# Side-chain swaps in a minibinder against an AcrR family regulator

The target was a DNA-binding transcriptional regulator of the AcrR family from Streptomyces, or possibly one domain of it.

Target sequence: MPTARESLLKAARAAVHARPWQGVRMVDVAAAAGVSRQTLYNEFGDKAGLGAALMEQCVRGLLRGLEEHLRHDERTSDEEALAAAADWMVIAARGDRLVRASLTGCRCPGVPGPPPDPGSLLAQLRDRAVRTLSGPHGSSDEALPHRCETALRLALSHVVAPAAA

Starting binder, 70 residues: MSRRRREERRRRYFEVALLKARVKSAGIFKFFFAMKRRNYERARRIWRRLSPEERRQAREIMREAAEAVA

All structures and outcomes here were computed, and none came from an assay.

## Helices 1 and 2 and the loop between them

Step 1 tried V23T, and the short version was a prediction of no real change in binding. Neither valine nor threonine made steady contact with the target from this loop. Elsewhere, binder Arg49 gained a salt bridge to target Asp73, while binder Glu41 lost one to target Arg75. The starting design remained the baseline, the best design so far and the one on which the next swap was made.

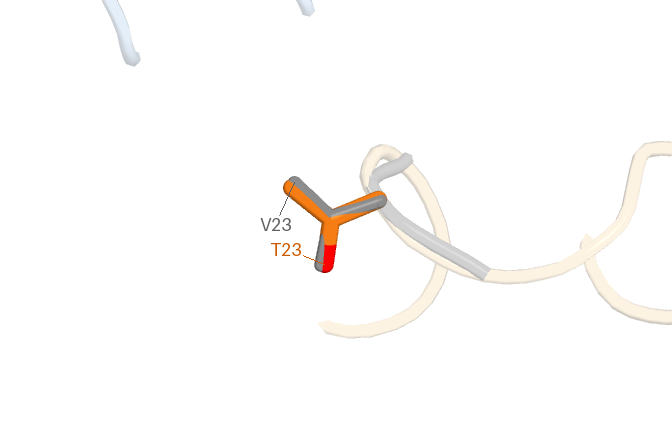
V23T, with no target residue near enough to draw; close-ups show the old side chain in gray, the new one in orange and any target residues in blue. Here and below, any dashes link polar atoms that lie close in one sampled model; some don't hold up in repeat predictions, and the text doesn't count them.

Step 2 combined R22Y, K30R and E67R, which were predicted to make binding far worse. In the baseline, binder Arg22 in helix 1 lay against target Ile91 and Gly95, and binder Lys30 in helix 2 hydrogen-bonded to the backbone of target Glu68 and Arg71. Binder Glu67 in helix 4 had no steady partner. The variant could not be placed reliably on the target, and no single swap could be blamed.

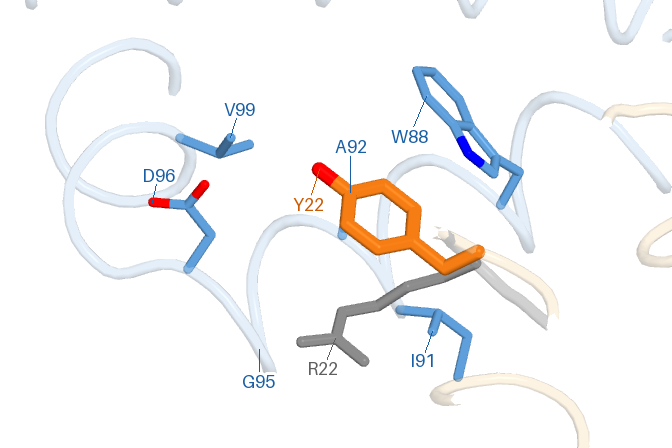
R22Y beside target Trp88, Ile91, Ala92 and Gly95.

Carrying K30L in step 3, the binder was predicted to bind far worse than the baseline. Besides making its backbone hydrogen bonds, binder Lys30 had rested against target His69. Leucine offers a hydrophobic surface but no side-chain donor for backbone carbonyls, which may explain why no dependable binding arrangement emerged.

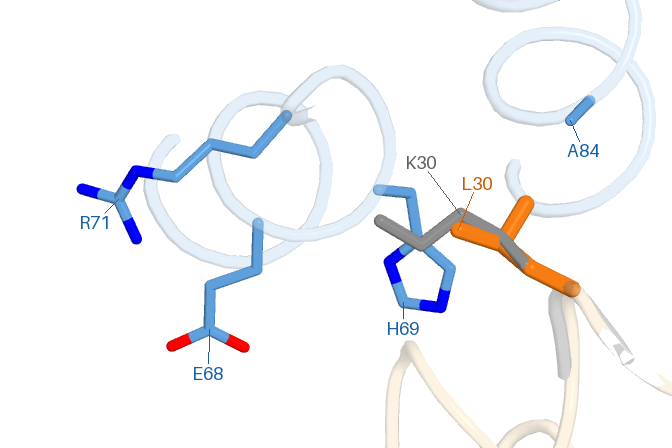
K30L laid onto the earlier design's pose, with target Glu68, His69, Arg71 and Ala84.

In step 4, F29V, K36G and R37W, all within helix 2, sharply decreased the predicted affinity. Binder Phe29 had nestled among target His69, Trp88 and Ile91, whereas binder Lys36 only grazed target Asp87 and binder Arg37 had no lasting contact. The variant's placement was uncertain. Valine may have underfilled the space left by the ring, and glycine may have loosened the helix, but these effects could not be separated.

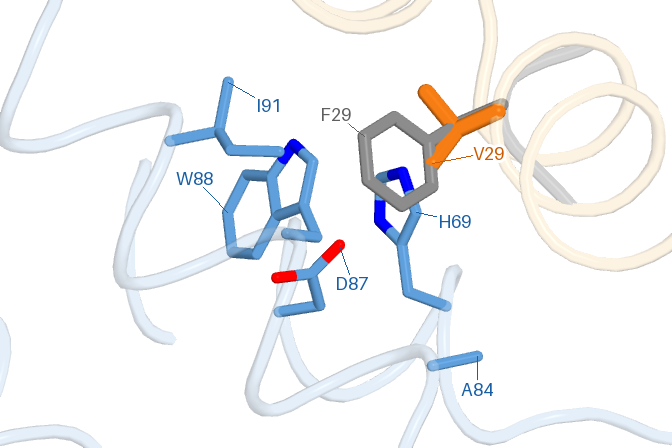
F29V laid onto the earlier design's pose, among target His69, Trp88 and Ile91.

Taken alone, L19E in step 5 gave a variant that, by prediction, may well have bound more tightly than the baseline. Binder Leu19 in helix 1 had brushed target Ile91 and Gly95, and glutamate brushed only Ile91. Binder Lys36 now formed a salt bridge with target Asp87, while binder Arg22 gained packing against target Ala92 and lost a backbone hydrogen bond to target Trp88. The benefit therefore seemed indirect. This variant became the baseline.

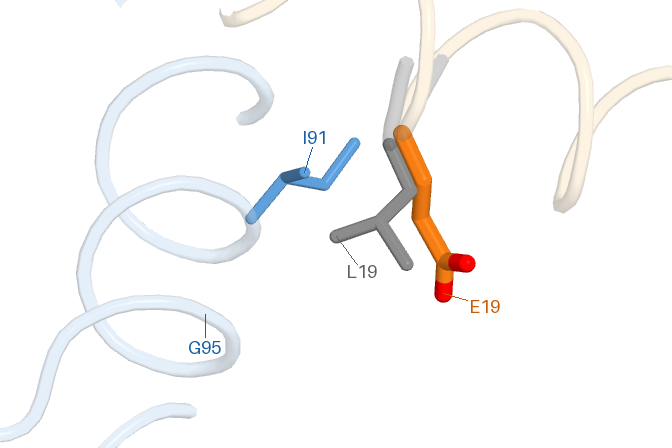
L19E near target Ile91 and Gly95.

Step 6 tried K30R, and the prediction, in short, was much worse binding. Arginine kept the hydrogen bonds to the backbone of target Glu68 and Arg71 but lost the packing against His69. Together with the leucine result, this suggested that the site needed both a donor and the particular fit of lysine. Conserving the charge was not enough.

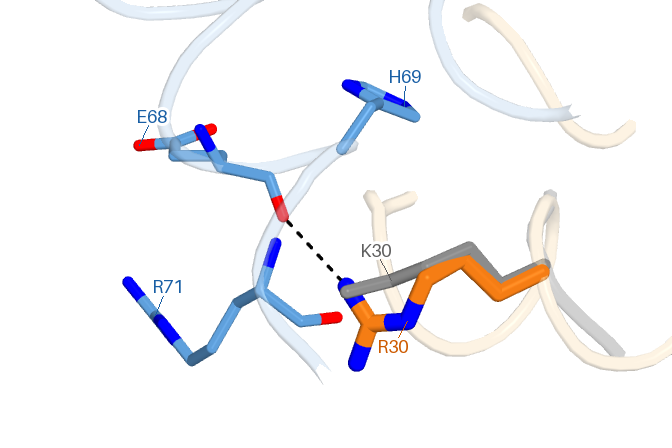
K30R with target Glu68, His69 and Arg71.

Step 7 made the swap R22Y, which was predicted to improve binding. Both side chains lay against target Ile91 and Ala92, so the contacts alone did not explain the gain. A rigid aromatic ring plausibly covered this nonpolar patch better than flexible arginine. The swap joined L19E in the baseline. It had also been part of step 2, a reminder that a poor combination can contain a swap worth testing separately.

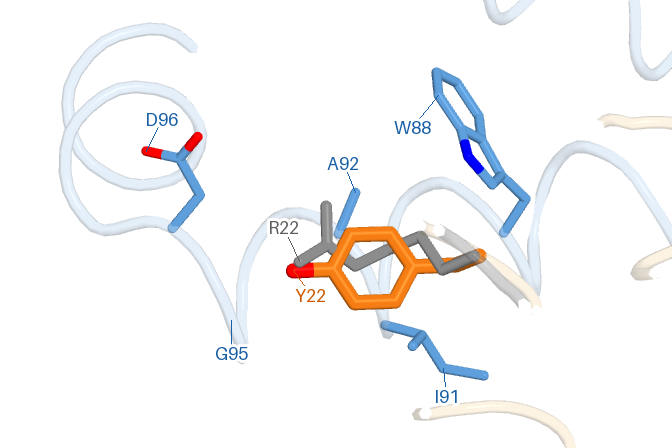
R22Y with target Trp88, Ile91, Ala92, Gly95 and Asp96.

## The polar contacts and the outlying surface

Carrying K36L, R42K and R63K in step 8, the binder was expected to bind far worse than the baseline. Leucine could not keep the salt bridge from binder Lys36 to target Asp87. Binder Arg42 in helix 3 had packed against and hydrogen-bonded to target Thr76, which the shorter lysine might have reached less well. Binder Arg63 in helix 4 had no steady contact. With no trustworthy pose for the variant, the cause stayed unresolved.

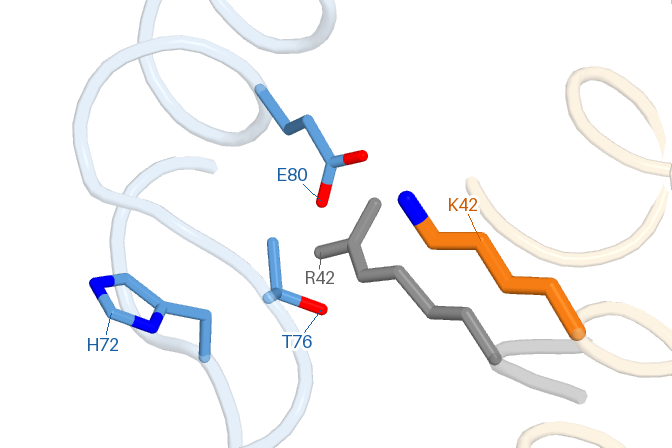
R42K near target His72, Thr76 and Glu80.

In step 9, the Y13F change within helix 1 left the predicted affinity about the same. Neither ring engaged the target steadily, so removing the hydroxyl cost no interface contact. The baseline kept its tyrosine.

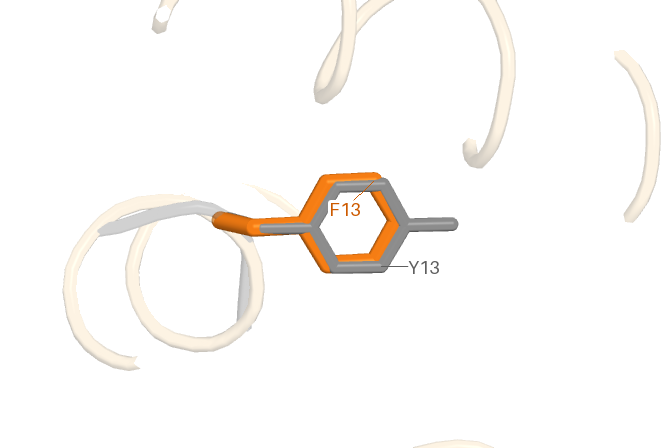
Y13F, with no target residue close enough to be drawn.

Taken alone, K36N in step 10 gave a variant predicted to bind less tightly than the baseline. The short, neutral asparagine lost the salt bridge to target Asp87 and found no other partner. Binder Tyr22 gained a backbone hydrogen bond to target Trp88, but this apparently did not make up for the missing charge pair.

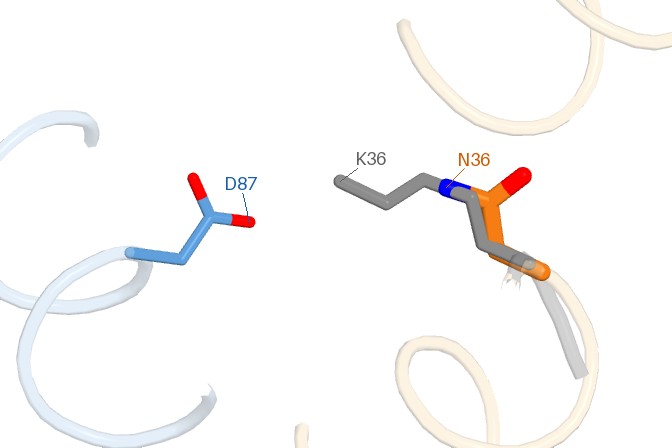
K36N with target Asp87.

## Across the face formed by helices 1, 2 and 3

Step 11 combined Y22R, K30E and R42K, and the short version was far worse predicted binding. The swaps removed the binder's ring from target Ile91 and Ala92, shortened the side chain that met target Thr76, and put a carboxylate where lysine had donated hydrogen bonds to the target backbone. No reliable pose emerged. Earlier single swaps made binder positions 22 and 30 both likely contributors.

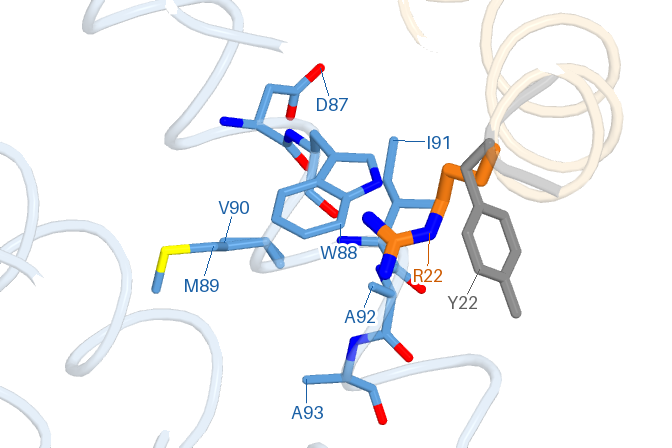
Y22R laid onto the earlier design's pose, near target Trp88, Ile91 and Ala92.

Step 12 brought together Y22Q, K30Y and R45W, which made the modelled binding far worse. Binder Arg45 in helix 3 had formed a salt bridge with target Asp73, hydrogen-bonded to target Thr76 and lain against target Arg75. Tryptophan could not supply that charge, and the binder also gave up Tyr22 and Lys30. The variant's position on the target was unclear, as was each swap's share of the loss.

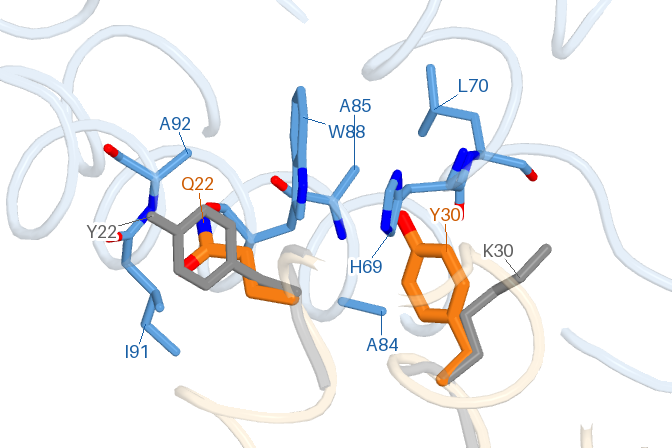
K30Y and Y22Q laid onto the earlier design's pose, with target His69, Ala84, Trp88, Ile91 and Ala92.

Carrying V23T, F32L and E41A in step 13, the binder was predicted to bind better than the baseline. Binder positions 23 in the loop and 32 in helix 2 had no steady target contact before or after, and alanine at 41 in helix 3 removed a salt bridge to target Arg75. Meanwhile, binder Tyr22 gained a backbone hydrogen bond to target Trp88 and a hydrogen bond to the backbone of target Gly95, and binder Phe29 lost packing against target Asp87. The binder may have settled a little differently, although no one swap could be credited. All three entered the baseline.

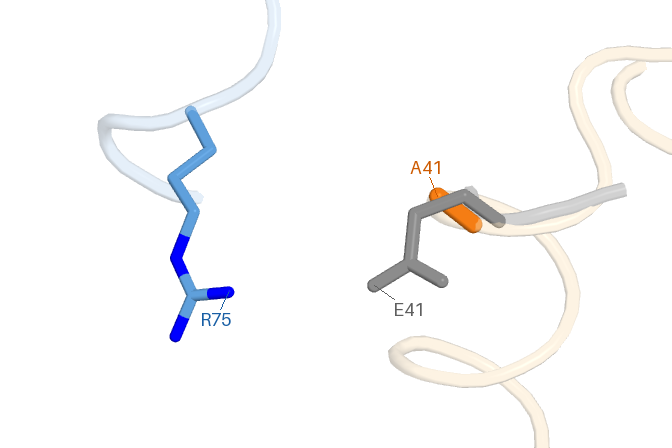
E41A with target Arg75.

In step 14, the F29Y change within helix 2 did not appreciably alter the predicted affinity. Tyrosine still lay against target His69 and Trp88, but traded packing on target Ile91 for packing and hydrogen bonds with target Asp87. Binder Lys36 lost its salt bridge to that same aspartate. The gains and losses seemed to cancel, and phenylalanine stayed.

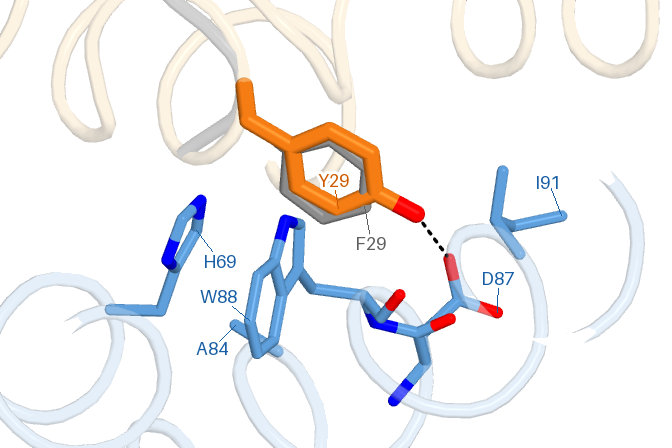
F29Y among target His69, Ala84, Asp87, Trp88 and Ile91.

Taken alone, R45Q in step 15 gave a variant expected to bind far less tightly than the baseline. Glutamine still rested on target Arg75 but lost the salt bridge to target Asp73 and the hydrogen bond to target Thr76. Binder Arg42 picked up a salt bridge to Asp73 without rescuing the design. The polar contacts of binder Arg45 apparently outweighed any repulsion from the nearby target arginine.

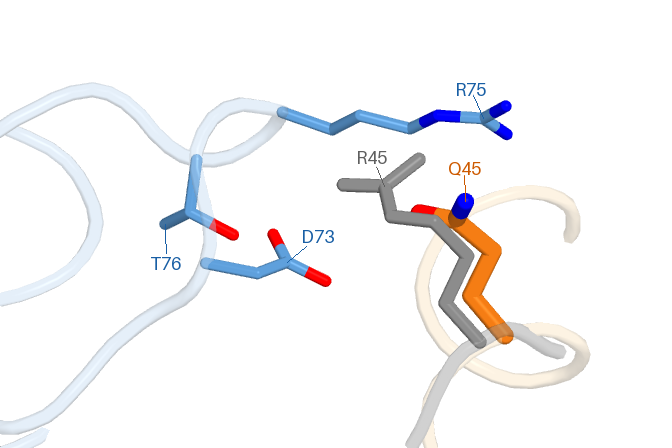
R45Q with target Asp73, Arg75 and Thr76.

Step 16 combined F29Q, K30A and R45E, and the prediction, briefly put, was much worse binding. The binder lost the ring that met target His69, Trp88 and Ile91, along with the amine that reached the backbone of target Glu68 and Arg71. It also carried a negative charge where it had paired with target Asp73. Any of these could have hurt, and the variant could not be positioned with confidence.

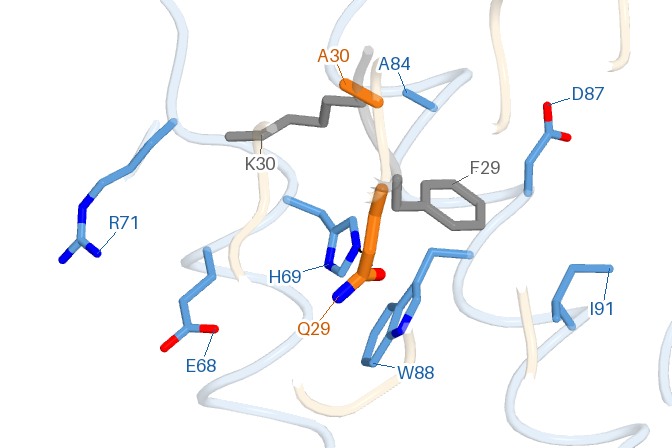
F29Q and K30A with target Glu68, His69, Arg71, Trp88 and Ile91.

Step 17 made the swap R42E, which was predicted to weaken binding. Glutamate preserved the packing and hydrogen bond with target Thr76 but brought a like charge close to target Asp73. Binder Arg45 also lost its own hydrogen bond to Thr76. Charge repulsion was a plausible cause, and the baseline kept its arginine.

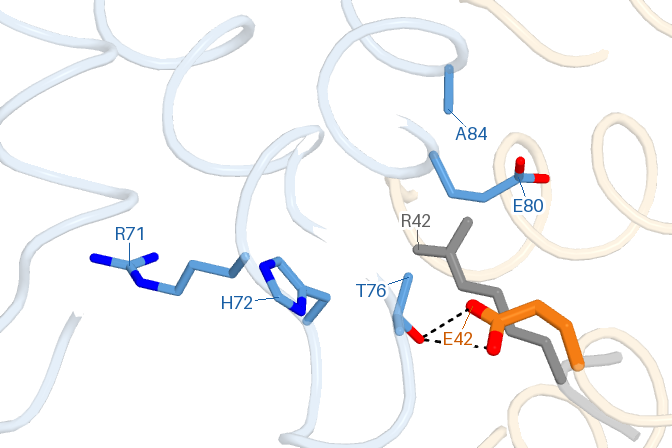
R42E near target Arg71, His72, Thr76 and Glu80.

Carrying Y22K in step 18, the binder was predicted to bind far worse than the baseline. Binder Tyr22 had covered target Ile91 and Ala92 and hydrogen-bonded to target Trp88 and Gly95, whereas the lysine variant had no convincing pose. Since arginine had been tolerated here in earlier designs, positive charge alone was an unlikely explanation. The patch may have preferred a broad, flat group, which tyrosine and arginine have and lysine lacks.

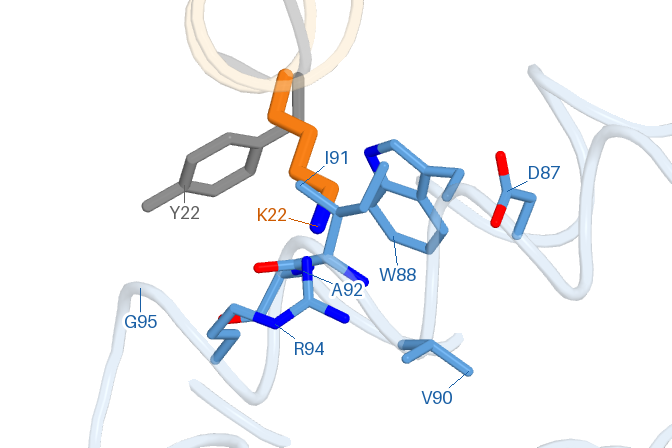
Y22K laid onto the earlier design's pose, near target Trp88, Ile91, Ala92 and Gly95.

## The whole interface

The best design was the one from step 13, carrying L19E, R22Y, V23T, F32L and E41A. It was predicted to bind far better than the starting design, and its interface was modelled with confidence.

Final sequence: MSRRRREERRRRYFEVALEKAYTKSAGIFKFLFAMKRRNYARARRIWRRLSPEERRQAREIMREAAEAVA

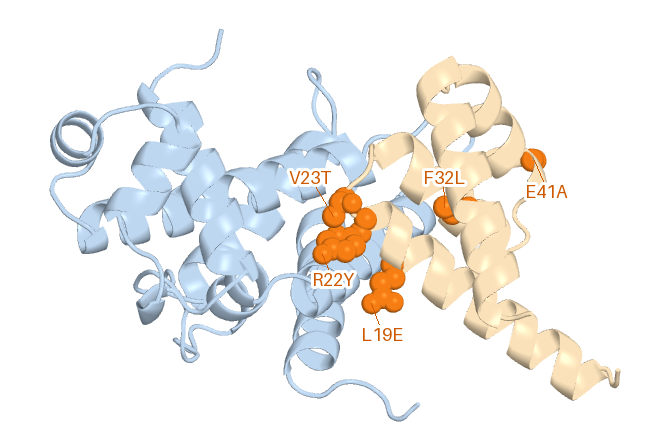
The whole final complex, with the target in pale blue, the binder in pale orange and the side chains that differ from the start as orange spheres.

Against the target's helices, the predictions favored aromatic and nonpolar side chains. Tyrosine was the best residue tried at binder position 22, over target Ile91 and Ala92. At binder position 29, phenylalanine and tyrosine served about equally beside target His69 and Trp88. Binder Leu18, Ala26 and Phe33 completed the packing, and binder Asn39 hydrogen-bonded to target Glu80, although none of these four was varied.

Around that patch, the predictions favored particular positive side chains on the binder: Lys30 for the backbone of target Glu68 and Arg71, Lys36 for target Asp87, Arg42 for target Thr76, and Arg45 for target Asp73 and Thr76. At the margins they favored binder Glu19 and, as a group, Thr23, Leu32 and Ala41. The binder changes to avoid, by prediction, were lysine at 22, leucine or even arginine at 30, loss of the salt bridge at 36 or 45 with nothing adequate in its place, and a negative charge at 42 near target Asp73.